# Design review: an antibody Fv against ribonuclease P protein component 4

The target, ribonuclease P protein component 4 from the Asgard group: MPNNERSPQRTRKRKNRKHRFQVLSQEDYEAQIVSLLKKADEIISKDMDKAQQFAKQARKIQMKTRIKFPPEWKKRFCKHCRTFLYPGINCRVRLSSTNRVIAIKCNHCNKYTRIPYYRSKEAKNELQY

The starting Fv: VH: QVQLQESGPGLVKPSETLSLTCTVSGFPVSKSVWHWVRQAPGKGLEWLGVIDTKGRTEYNTPFTSRLTISVDTSKNQFSLKLSSVTAADTAVYYCARLRTGNGTHWGQGTLVTVSS VL: EIVLTQSPDFQSVTPKEKVTITCRASQSVLQVLHWYQQKPDQSPKLLIKHADELASGIPSRFSGSGSGTDFTLTINSLEAEDAATYYCQQLYDSPVTFGQGTKLEIK

Folding the sequences together gives this model.
Amino acid sequence: MPNNERSPQRTRKRKNRKHRFQVLSQEDYEAQIVSLLKKADEIISKDMDKAQQFAKQARKIQMKTRIKFPPEWKKRFCKHCRTFLYPGINCRVRLSSTNRVIAIKCNHCNKYTRIPYYRSKEAKNELQY
Amino acid sequence: QVQLQESGPGLVKPSETLSLTCTVSGFPVSKSVWHWVRQAPGKGLEWLGVIDTKGRTEYNTPFTSRLTISVDTSKNQFSLKLSSVTAADTAVYYCARLRTGNGTHWGQGTLVTVSS
Amino acid sequence: EIVLTQSPDFQSVTPKEKVTITCRASQSVLQVLHWYQQKPDQSPKLLIKHADELASGIPSRFSGSGSGTDFTLTINSLEAEDAATYYCQQLYDSPVTFGQGTKLEIK
């Protein structure tokens, strides 16, 4: 079949599904995400499973609403297994000045995430916490 | 302080259009998401629909063919029109700002009776 | 559509007793569930937001718990002024839905 790239049938991609209408404002969804992450942060030392539930709920809201995840919380998730991270409890953070990286070991999946810290004072703030 | 006040006729004849207005004070109507909810006498709460900051609307399924929600930014109001009413539409009608955070507000409610 | 089913529909309760009202959602609403109190001829009054956060000005004898599909409103040491109808509401998904209500009366 000759490929007519401009054929009406192929280029008229109908949106067969309406975008999900959101009954709350963007600010409400952002506040809810932050509230859940703060709950996770507060309880993680006492109840790891409940902390992970709250963090997972925050990610579900973000995926449902397509709101950008709050940047200050984004590094609190393992890039490999998506576990919510708290330094000293379920992950370890090391600064390697020789290699100019921050190494984050997730204790759940045992994998490392390395962040070059020539990128900043933001990386320093992560270590101070 | 955000306040919401419903206004409109309390009696509407069958087959006619029920029309209500919610006057918002203390907050710009264009900057929030606004809801209509009703309650038939002795019954529970029923969500009718919503209008967002961009004027987009969503209606509860039973009302999609009869309900219109609109905003008048110049008067700081949003409105409800429900066409082809019957006695089943007799209810207290509430306008509301529904939030997950602070700032949930309800109007006082207005009874609309559908009767010949 | 997310159906919210409350239990019980009605309860007659002695003052100072603990009251528990449940709300079950037909599918997960995470924590986007709220509790309202409604007295006769009044608008609904927000009691609990985010399943477990007390709304401003609400007495501490009210509390909420739950996540996902199962939620509970608790009134510790019921007072006479707590005679009302209570509703759960989800704001997670369209359409917004309410539970059928729980009427509390004082013995």
């Amino acid at each position: 079949m000759p490929n007519n790239e401009r054929s009406p049938q192929r280029t008229r991609k109908r949106k067969n599904r309406k975008h999900r209408f959101q009954v709350l404002s963007q600010e409400d969804y952002e506040a809810q995400i932050v509230s859940l992450l703060k709950k996770a942060d507060e309880i993680i030392s006492k109840d790891m499973d409940k902390a992970q539930q709250f963090a997972k709920q925050a990610r579900k809201i973000q995926m449902k609403t397509r709101i950008k995840f709050p940047p200050e919380w984004k590094k609190r998730f393992c890039k490999h297994c998506r576990t919510f991270l708290y330094p000293g409890i379920n992950c370890r953070v090391r600064l390697s000045s020789t290699n100019r990286v921050i190494a984050i070991k997730c204790n759940h999946c045992n994998k490392y995430t390395r962040i070059p810290y020539y990128r900043s004072k933001e990386a320093k703030n992560e270590l101070q916490y | 302080q955000v306040q919401l006040q419903e206004s409109g006729p309390g009696l509407v004849k069958p087959s006619e259009t029920l029309s209500l207005t919610c006057t918002v004070s203390g907050f710009p109507v264009s900057k929030s998401v606004w809801h209509w909810v009703r309650q038939a006498p002795g019954k529970g709460l029923e969500w009718l629909g919503v209008i967002d900051t961009k004027g987009r609307t969503e209606y509860n399924t039973p009302f999609t063919s009869r309900l219109t929600i609109s905003v008048d930014t110049s008067k700081n109001q949003f409105s409800l029109k429900l066409s082809s009413v019957t006695a089943a539409d007799t209810a207290v009608y509430y306008c509301a700002r529904l939030r997950t955070g602070n700032g949930t507000h309800w109007g006082q409610g207005t009874l609309v009776t559908v009767s010949s | 559509e997310i159906v919210l089913t409350q239990s019980p529909d009605f309860q007659s309760v002695t003052p100072k007793e603990k009251v528990t009202i449940t709300c079950r959602a037909s599918q997960s609403v995470l924590q986007v569930l709220h509790w309202y109190q409604q007295k006769p001829d009044q608008s609904p009054k927000l009691l609990i937001k985010h399943a477990d956060e007390l709304a401003s000005g609400i007495p501490s004898r009210f509390s909420g718990s739950g996540s996902g599909t199962d939620f509970t409103l608790t009134i510790n040491s019921l007072e006479a002024e707590d005679a009302a109808t209570y509703y759960c509401q989800q704001l997670y998904d369209s359409p917004v839905t309410f539970g059928q209500g729980t009427k509390l009366e004082i013995k």

Numbering is sequential along each chain. Binder residues are marked heavy or light, and all others are the target's. The structures and binding effects described here are computed predictions, with no laboratory measurement behind them.

The site combines a loop, R20 to S25, with a helical surface. Heavy CDR-H1 and CDR-H2 and light CDR-L3 gather around the loop's hydrophobic F21, V23 and L24, while CDR-H3 reaches the acidic D28. The light chain covers helical residues from Q32 to K39 and from F54 to K64, with light Q31, D52 and E53 converging on the target's K39.

1. Following light S94Y, predicted binding is reduced. The serine in CDR-L3 only grazes V23. The tyrosine cannot be placed reliably, so contacts do not explain the loss.

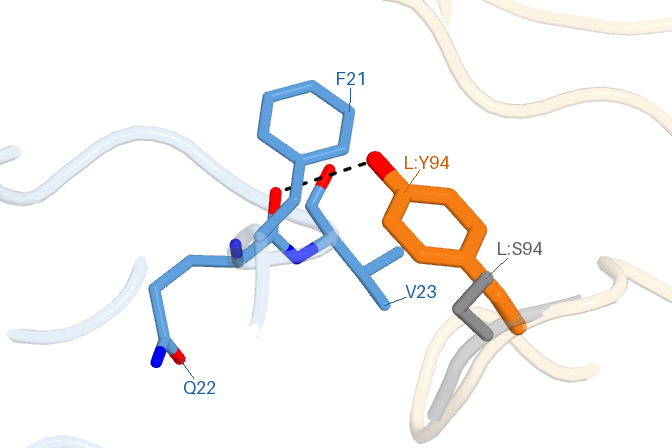
Light S94Y beside F21, Q22 and V23, with the old side chain gray, the new one orange and target residues blue. These views use one predicted model apiece and draw its polar contacts as dashes; some don't hold up in repeat predictions, and the text doesn't count them.

2. As a variant of the starting design, heavy T100R + light E53W is a far weaker predicted binder. Heavy T100 rests against L24, and light E53 forms a hydrogen bond with S35 and a salt bridge with K39. The new geometry is uncertain. Lost charge pairing and added bulk are both plausible causes.

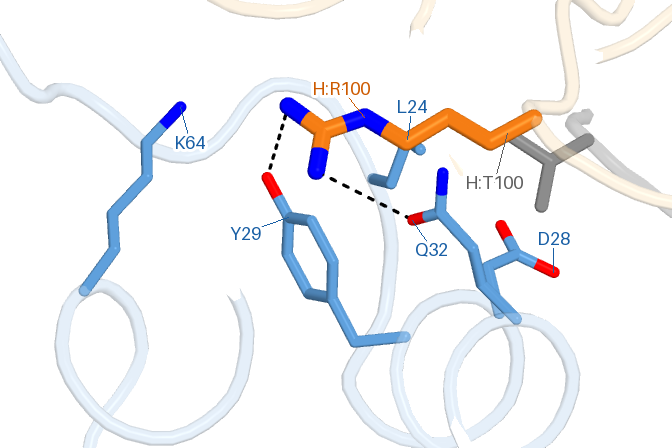
Heavy T100R with the target's L24, D28, Y29 and Q32.

3. With heavy V33Y, modelled binding improves greatly. The valine in CDR-H1 touches only S25, whereas tyrosine lies along V23, L24 and S25. Heavy W47 also meets V23, although heavy H35 loses its hydrogen bond to that residue's backbone. The ring's broader coverage of the loop probably accounts for the gain. This becomes the best design so far.

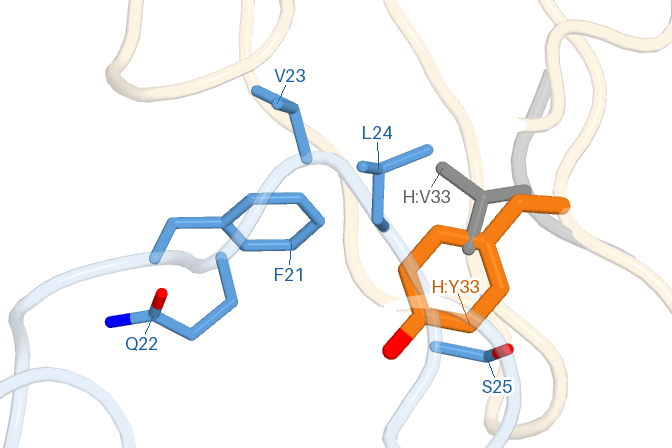
Heavy V33Y with the target loop from F21 to S25.

4. The light Q31K + light D52Q variant is predicted to bind far more weakly than the best design so far. Light Q31 touches L36 and hydrogen-bonds to K39, which also pairs with light D52. No dependable structure emerges, but adding a positive charge while removing a negative one would be expected to disfavor the target's lysine.

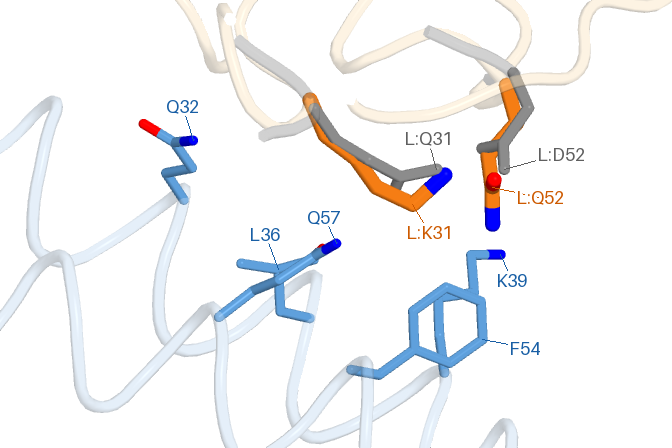
Light Q31K + light D52Q with the target's L36, K39 and F54.

5. In simulations of the complex, light V32W is predicted to bind far less favorably than the best design so far. The valine in CDR-L1 sits against Q32. Tryptophan also reaches Y29, I61 and K64, but light L30 loses Q57 and I61, and heavy W47 loses V23. The large ring seems to make its contacts at the expense of existing packing.

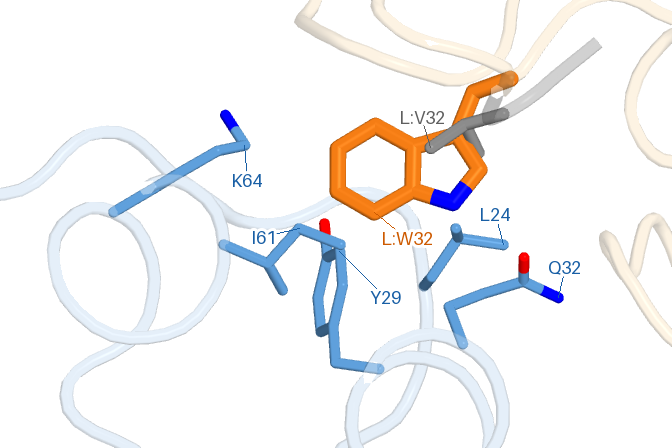
Light V32W with the target's Y29, Q32, I61 and K64.

6. Following heavy G101K, computed binding is reduced. The glycine in CDR-H3 just brushes D28, while lysine leans on A31. Polar contacts appear elsewhere, including a salt bridge from heavy R99 to E27, but heavy T100 leaves L24. These mixed contacts do not clearly explain the decline.

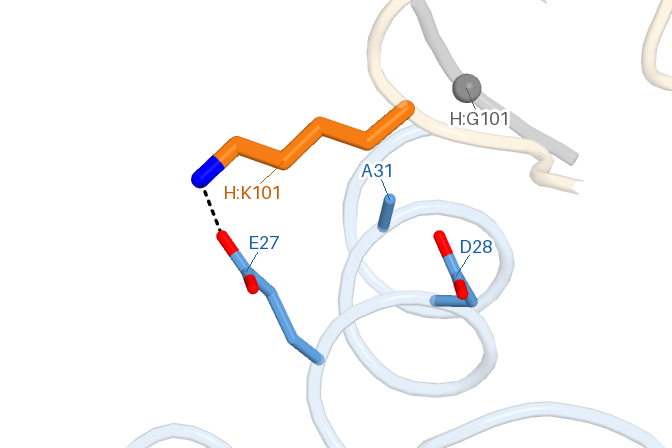
Heavy G101K with the target's E27, D28 and A31.

7. As a variant of the best design so far, heavy V50Y + light L91I is predicted to bind about equally well. Heavy position 50 trades packing against F21 for contact with V23 and a hydrogen bond to the Q22 backbone. Light I91 keeps L24 and adds V23. Elsewhere, heavy T100 gains Q32, but heavy W47, heavy D52 and light D93 lose packing. Gains and losses appear to cancel, and neither change is kept.

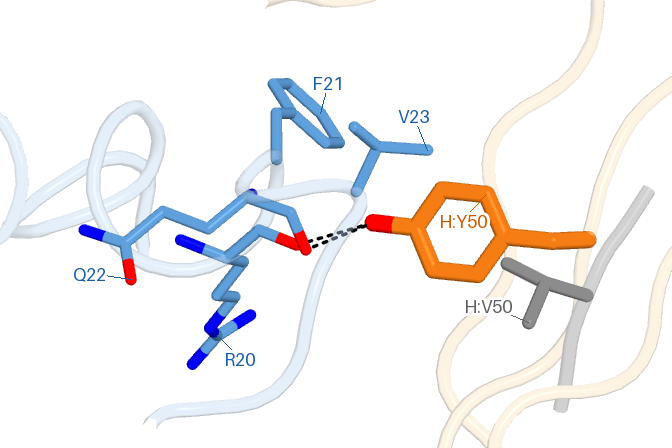
Heavy V50Y with the target's R20 to V23.

8. The light Q31K variant is a far weaker predicted binder than the best design so far. Giving up this glutamine's contacts with L36 and K39 for a lysine is therefore costly even with light D52 intact. The lysine's position is unresolved, though repulsion from K39 is a reasonable inference.

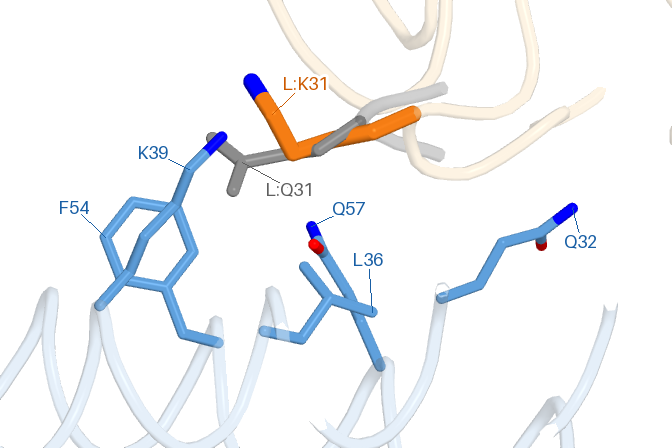
Light Q31K with the target's Q32, L36, K39 and F54.

9. In simulations, heavy G103P + light Q31R is computed to bind far less favorably than the best design so far. Heavy position 103 makes no lasting target contact with either side chain. Light R31 lies against L36 and F54, but puts a positive charge near K39 where glutamine offers a hydrogen bond. Light S67 also loses its bond to Q57. Repulsion would fit the lysine variants too, although proline may contribute by constraining CDR-H3.

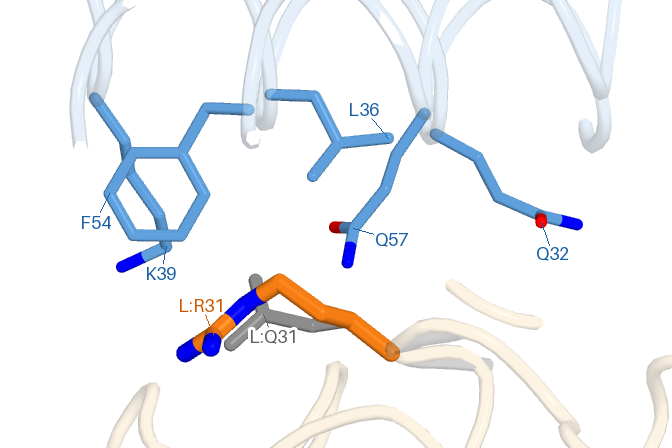
Light Q31R with the target's L36, K39, F54 and Q57.

10. Following heavy G101A + light H50T, predicted binding is enhanced. Where glycine scarcely reaches D28, heavy A101 hydrogen-bonds to it through its backbone. Heavy T100 also bonds to D28, and heavy R99 pairs with E27. Light T50 gives up the histidine's contacts with Q32, S35 and K39, and light E53 loses S35. A better-seated CDR-H3 may outweigh those losses, but neither change is tested alone. Both are carried forward.

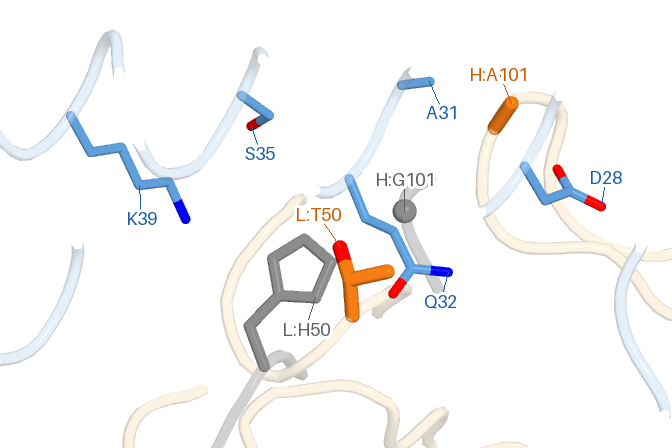
Light H50T + heavy G101A with the target's D28, Q32, S35 and K39.

11. As a variant of the best design so far, light Y92H is about equally effective in predicted binding. Histidine loses the tyrosine's packing against K64 but keeps the backbone hydrogen bond, and light D93 gains a salt bridge with R20. The tyrosine ring may matter little, or the new bridge may compensate. The change is not kept.

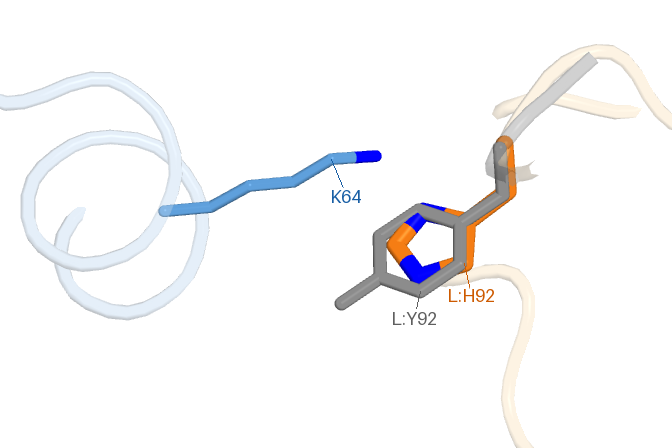
Light Y92H with the target's K64.

12. With light D52T + light L91W, modelled binding suffers greatly. The changes remove the acid paired with K39 and enlarge a leucine that fits against L24. Neither new residue is placed with confidence, so lost charge pairing and crowding remain only possible explanations.

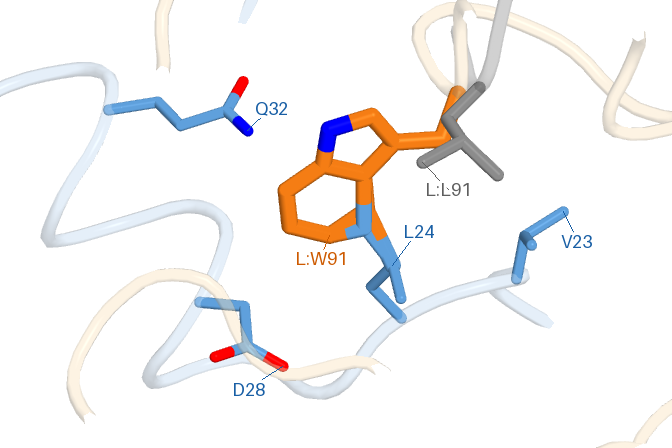
Light L91W with the target's V23, L24, D28 and Q32.

13. The heavy Y33T + light D52W variant is predicted to bind more weakly than the best design so far. Threonine only skims V23, abandoning the tyrosine's coverage of the loop. Tryptophan replaces the salt bridge to K39 with packing against L36, K39 and F54. The binder shifts, gaining some hydrogen bonds but losing those that light Q31, S67 and Y92 make to the target's K39, Q57 and K64. Either change could be responsible.

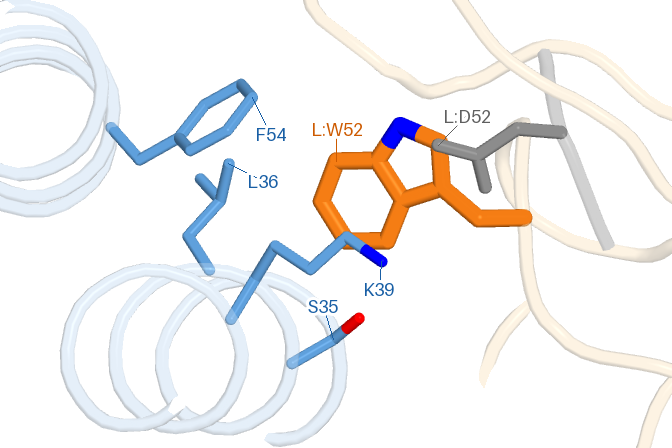
Light D52W with the target's S35, L36, K39 and F54.

14. In simulations, heavy R99S + light T50H is predicted to bind more favorably than the best design so far. Serine replaces the arginine's salt bridges to E27 and D28 with a hydrogen bond to D28. Unlike threonine, the restored light H50 engages A31, Q32 and S35, and its backbone bonds to K39. As the binder shifts, heavy H35 regains its bond to V23, heavy W47 returns to V23 and heavy A101 meets E27, while heavy T100 loses contacts. The overall fit apparently outweighs the lost salt bridges, and both changes are carried forward.

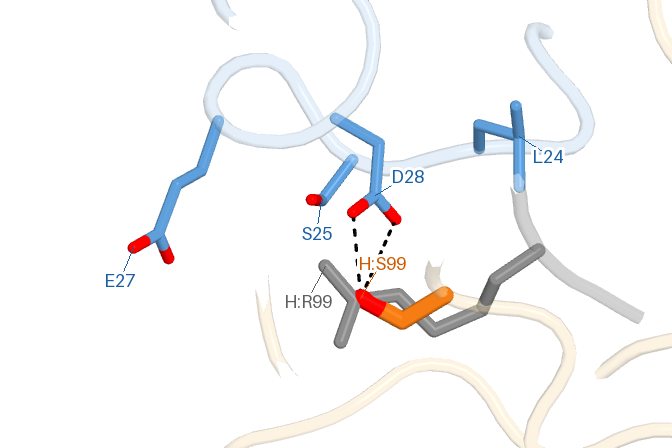
Heavy R99S with the target's L24, S25, E27 and D28.

15. Following light D93K + light S94Y, predicted binding is sharply reduced. Light D93 pairs with R20 and rests against K64, whereas lysine makes only glancing contacts. Light Y94 adds packing and hydrogen bonds at Q22 and V23, but heavy H35 loses its bond to V23 and heavy W47 its packing there. Charge reversal near basic residues probably hurts, and the tyrosine is already unfavorable alone in variant 1.

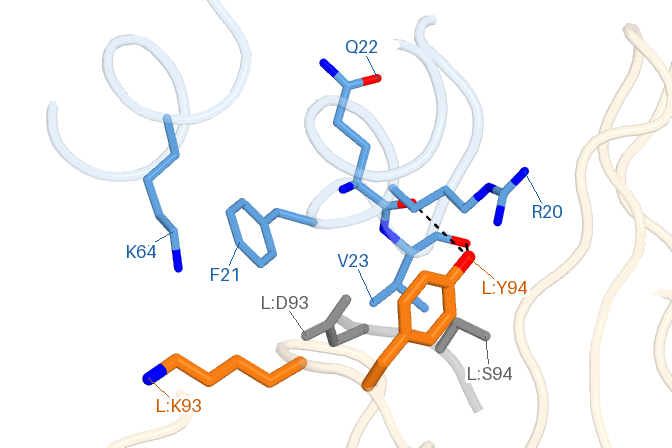
Light S94Y + light D93K with the target's R20, Q22, V23 and K64.

16. As a variant of the best design so far, heavy E58I + light H50N is a weaker predicted binder. Isoleucine keeps contact with F21 and adds Q22. Asparagine loses the histidine's hold on the helix, light E53 parts from S35 and K39, and heavy H35 loses its bond to V23. Renewed contacts from heavy T100 seem insufficient to compensate.

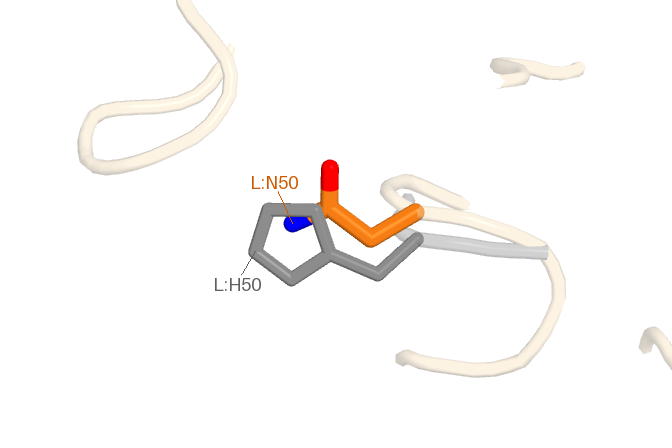
Light H50N, with the old binder laid onto the new pose and no target residue close enough to draw.

17. With heavy H35M, computed binding suffers greatly. The histidine sits against V23 and hydrogen-bonds to its backbone, while methionine yields no trustworthy placement. Variant 3 improves despite losing that bond, so the ring's shape may matter as well as its polarity.

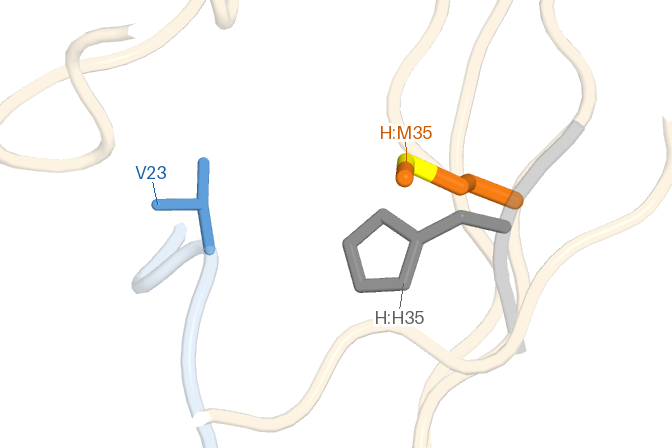
Heavy H35M with the target's V23.

The best design overall is variant 14, which differs from the start by heavy V33Y + heavy R99S + heavy G101A. It is predicted to bind far better than the start, with a confidently modelled interface.

Its sequence: VH: QVQLQESGPGLVKPSETLSLTCTVSGFPVSKSYWHWVRQAPGKGLEWLGVIDTKGRTEYNTPFTSRLTISVDTSKNQFSLKLSSVTAADTAVYYCARLSTANGTHWGQGTLVTVSS VL: EIVLTQSPDFQSVTPKEKVTITCRASQSVLQVLHWYQQKPDQSPKLLIKHADELASGIPSRFSGSGSGTDFTLTINSLEAEDAATYYCQQLYDSPVTFGQGTKLEIK

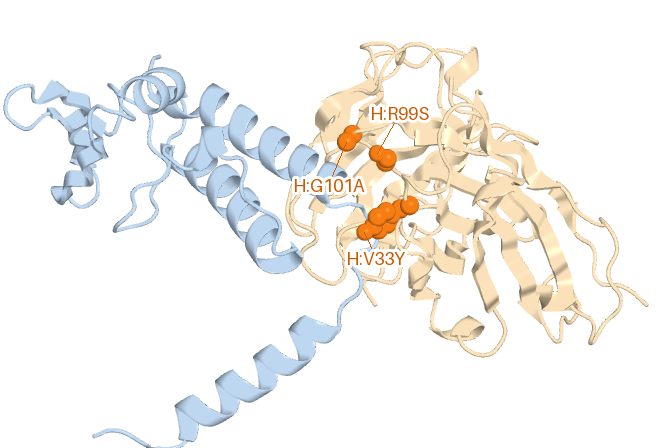
The whole final complex, with the target pale blue, the binder pale orange and side chains that differ from the start as orange spheres.

On the target loop, the predictions favor an aromatic side chain at heavy 33 spanning V23 to S25, the clearest single gain. They also favor histidine at heavy 35 against V23, with an aliphatic residue at light 91 nearby. At E27 and D28, they favor small residues, heavy S99 and A101, that hydrogen-bond to D28, although each is tested only alongside another change.

On the helices, the favored arrangement surrounds K39 with neutral light Q31 and acidic light D52 and E53. Light H50 lies along A31, Q32 and S35, light L30 covers Q57 to I61, and light Y92's backbone holds K64. Beside it, acidic light D93 reaches R20.

The predictions argue against positive charge at light 31, and probably at light 93, and against bulky replacements at light 32, light 94 and heavy 101. Extra contacts from a larger side chain often come at the cost of contacts elsewhere.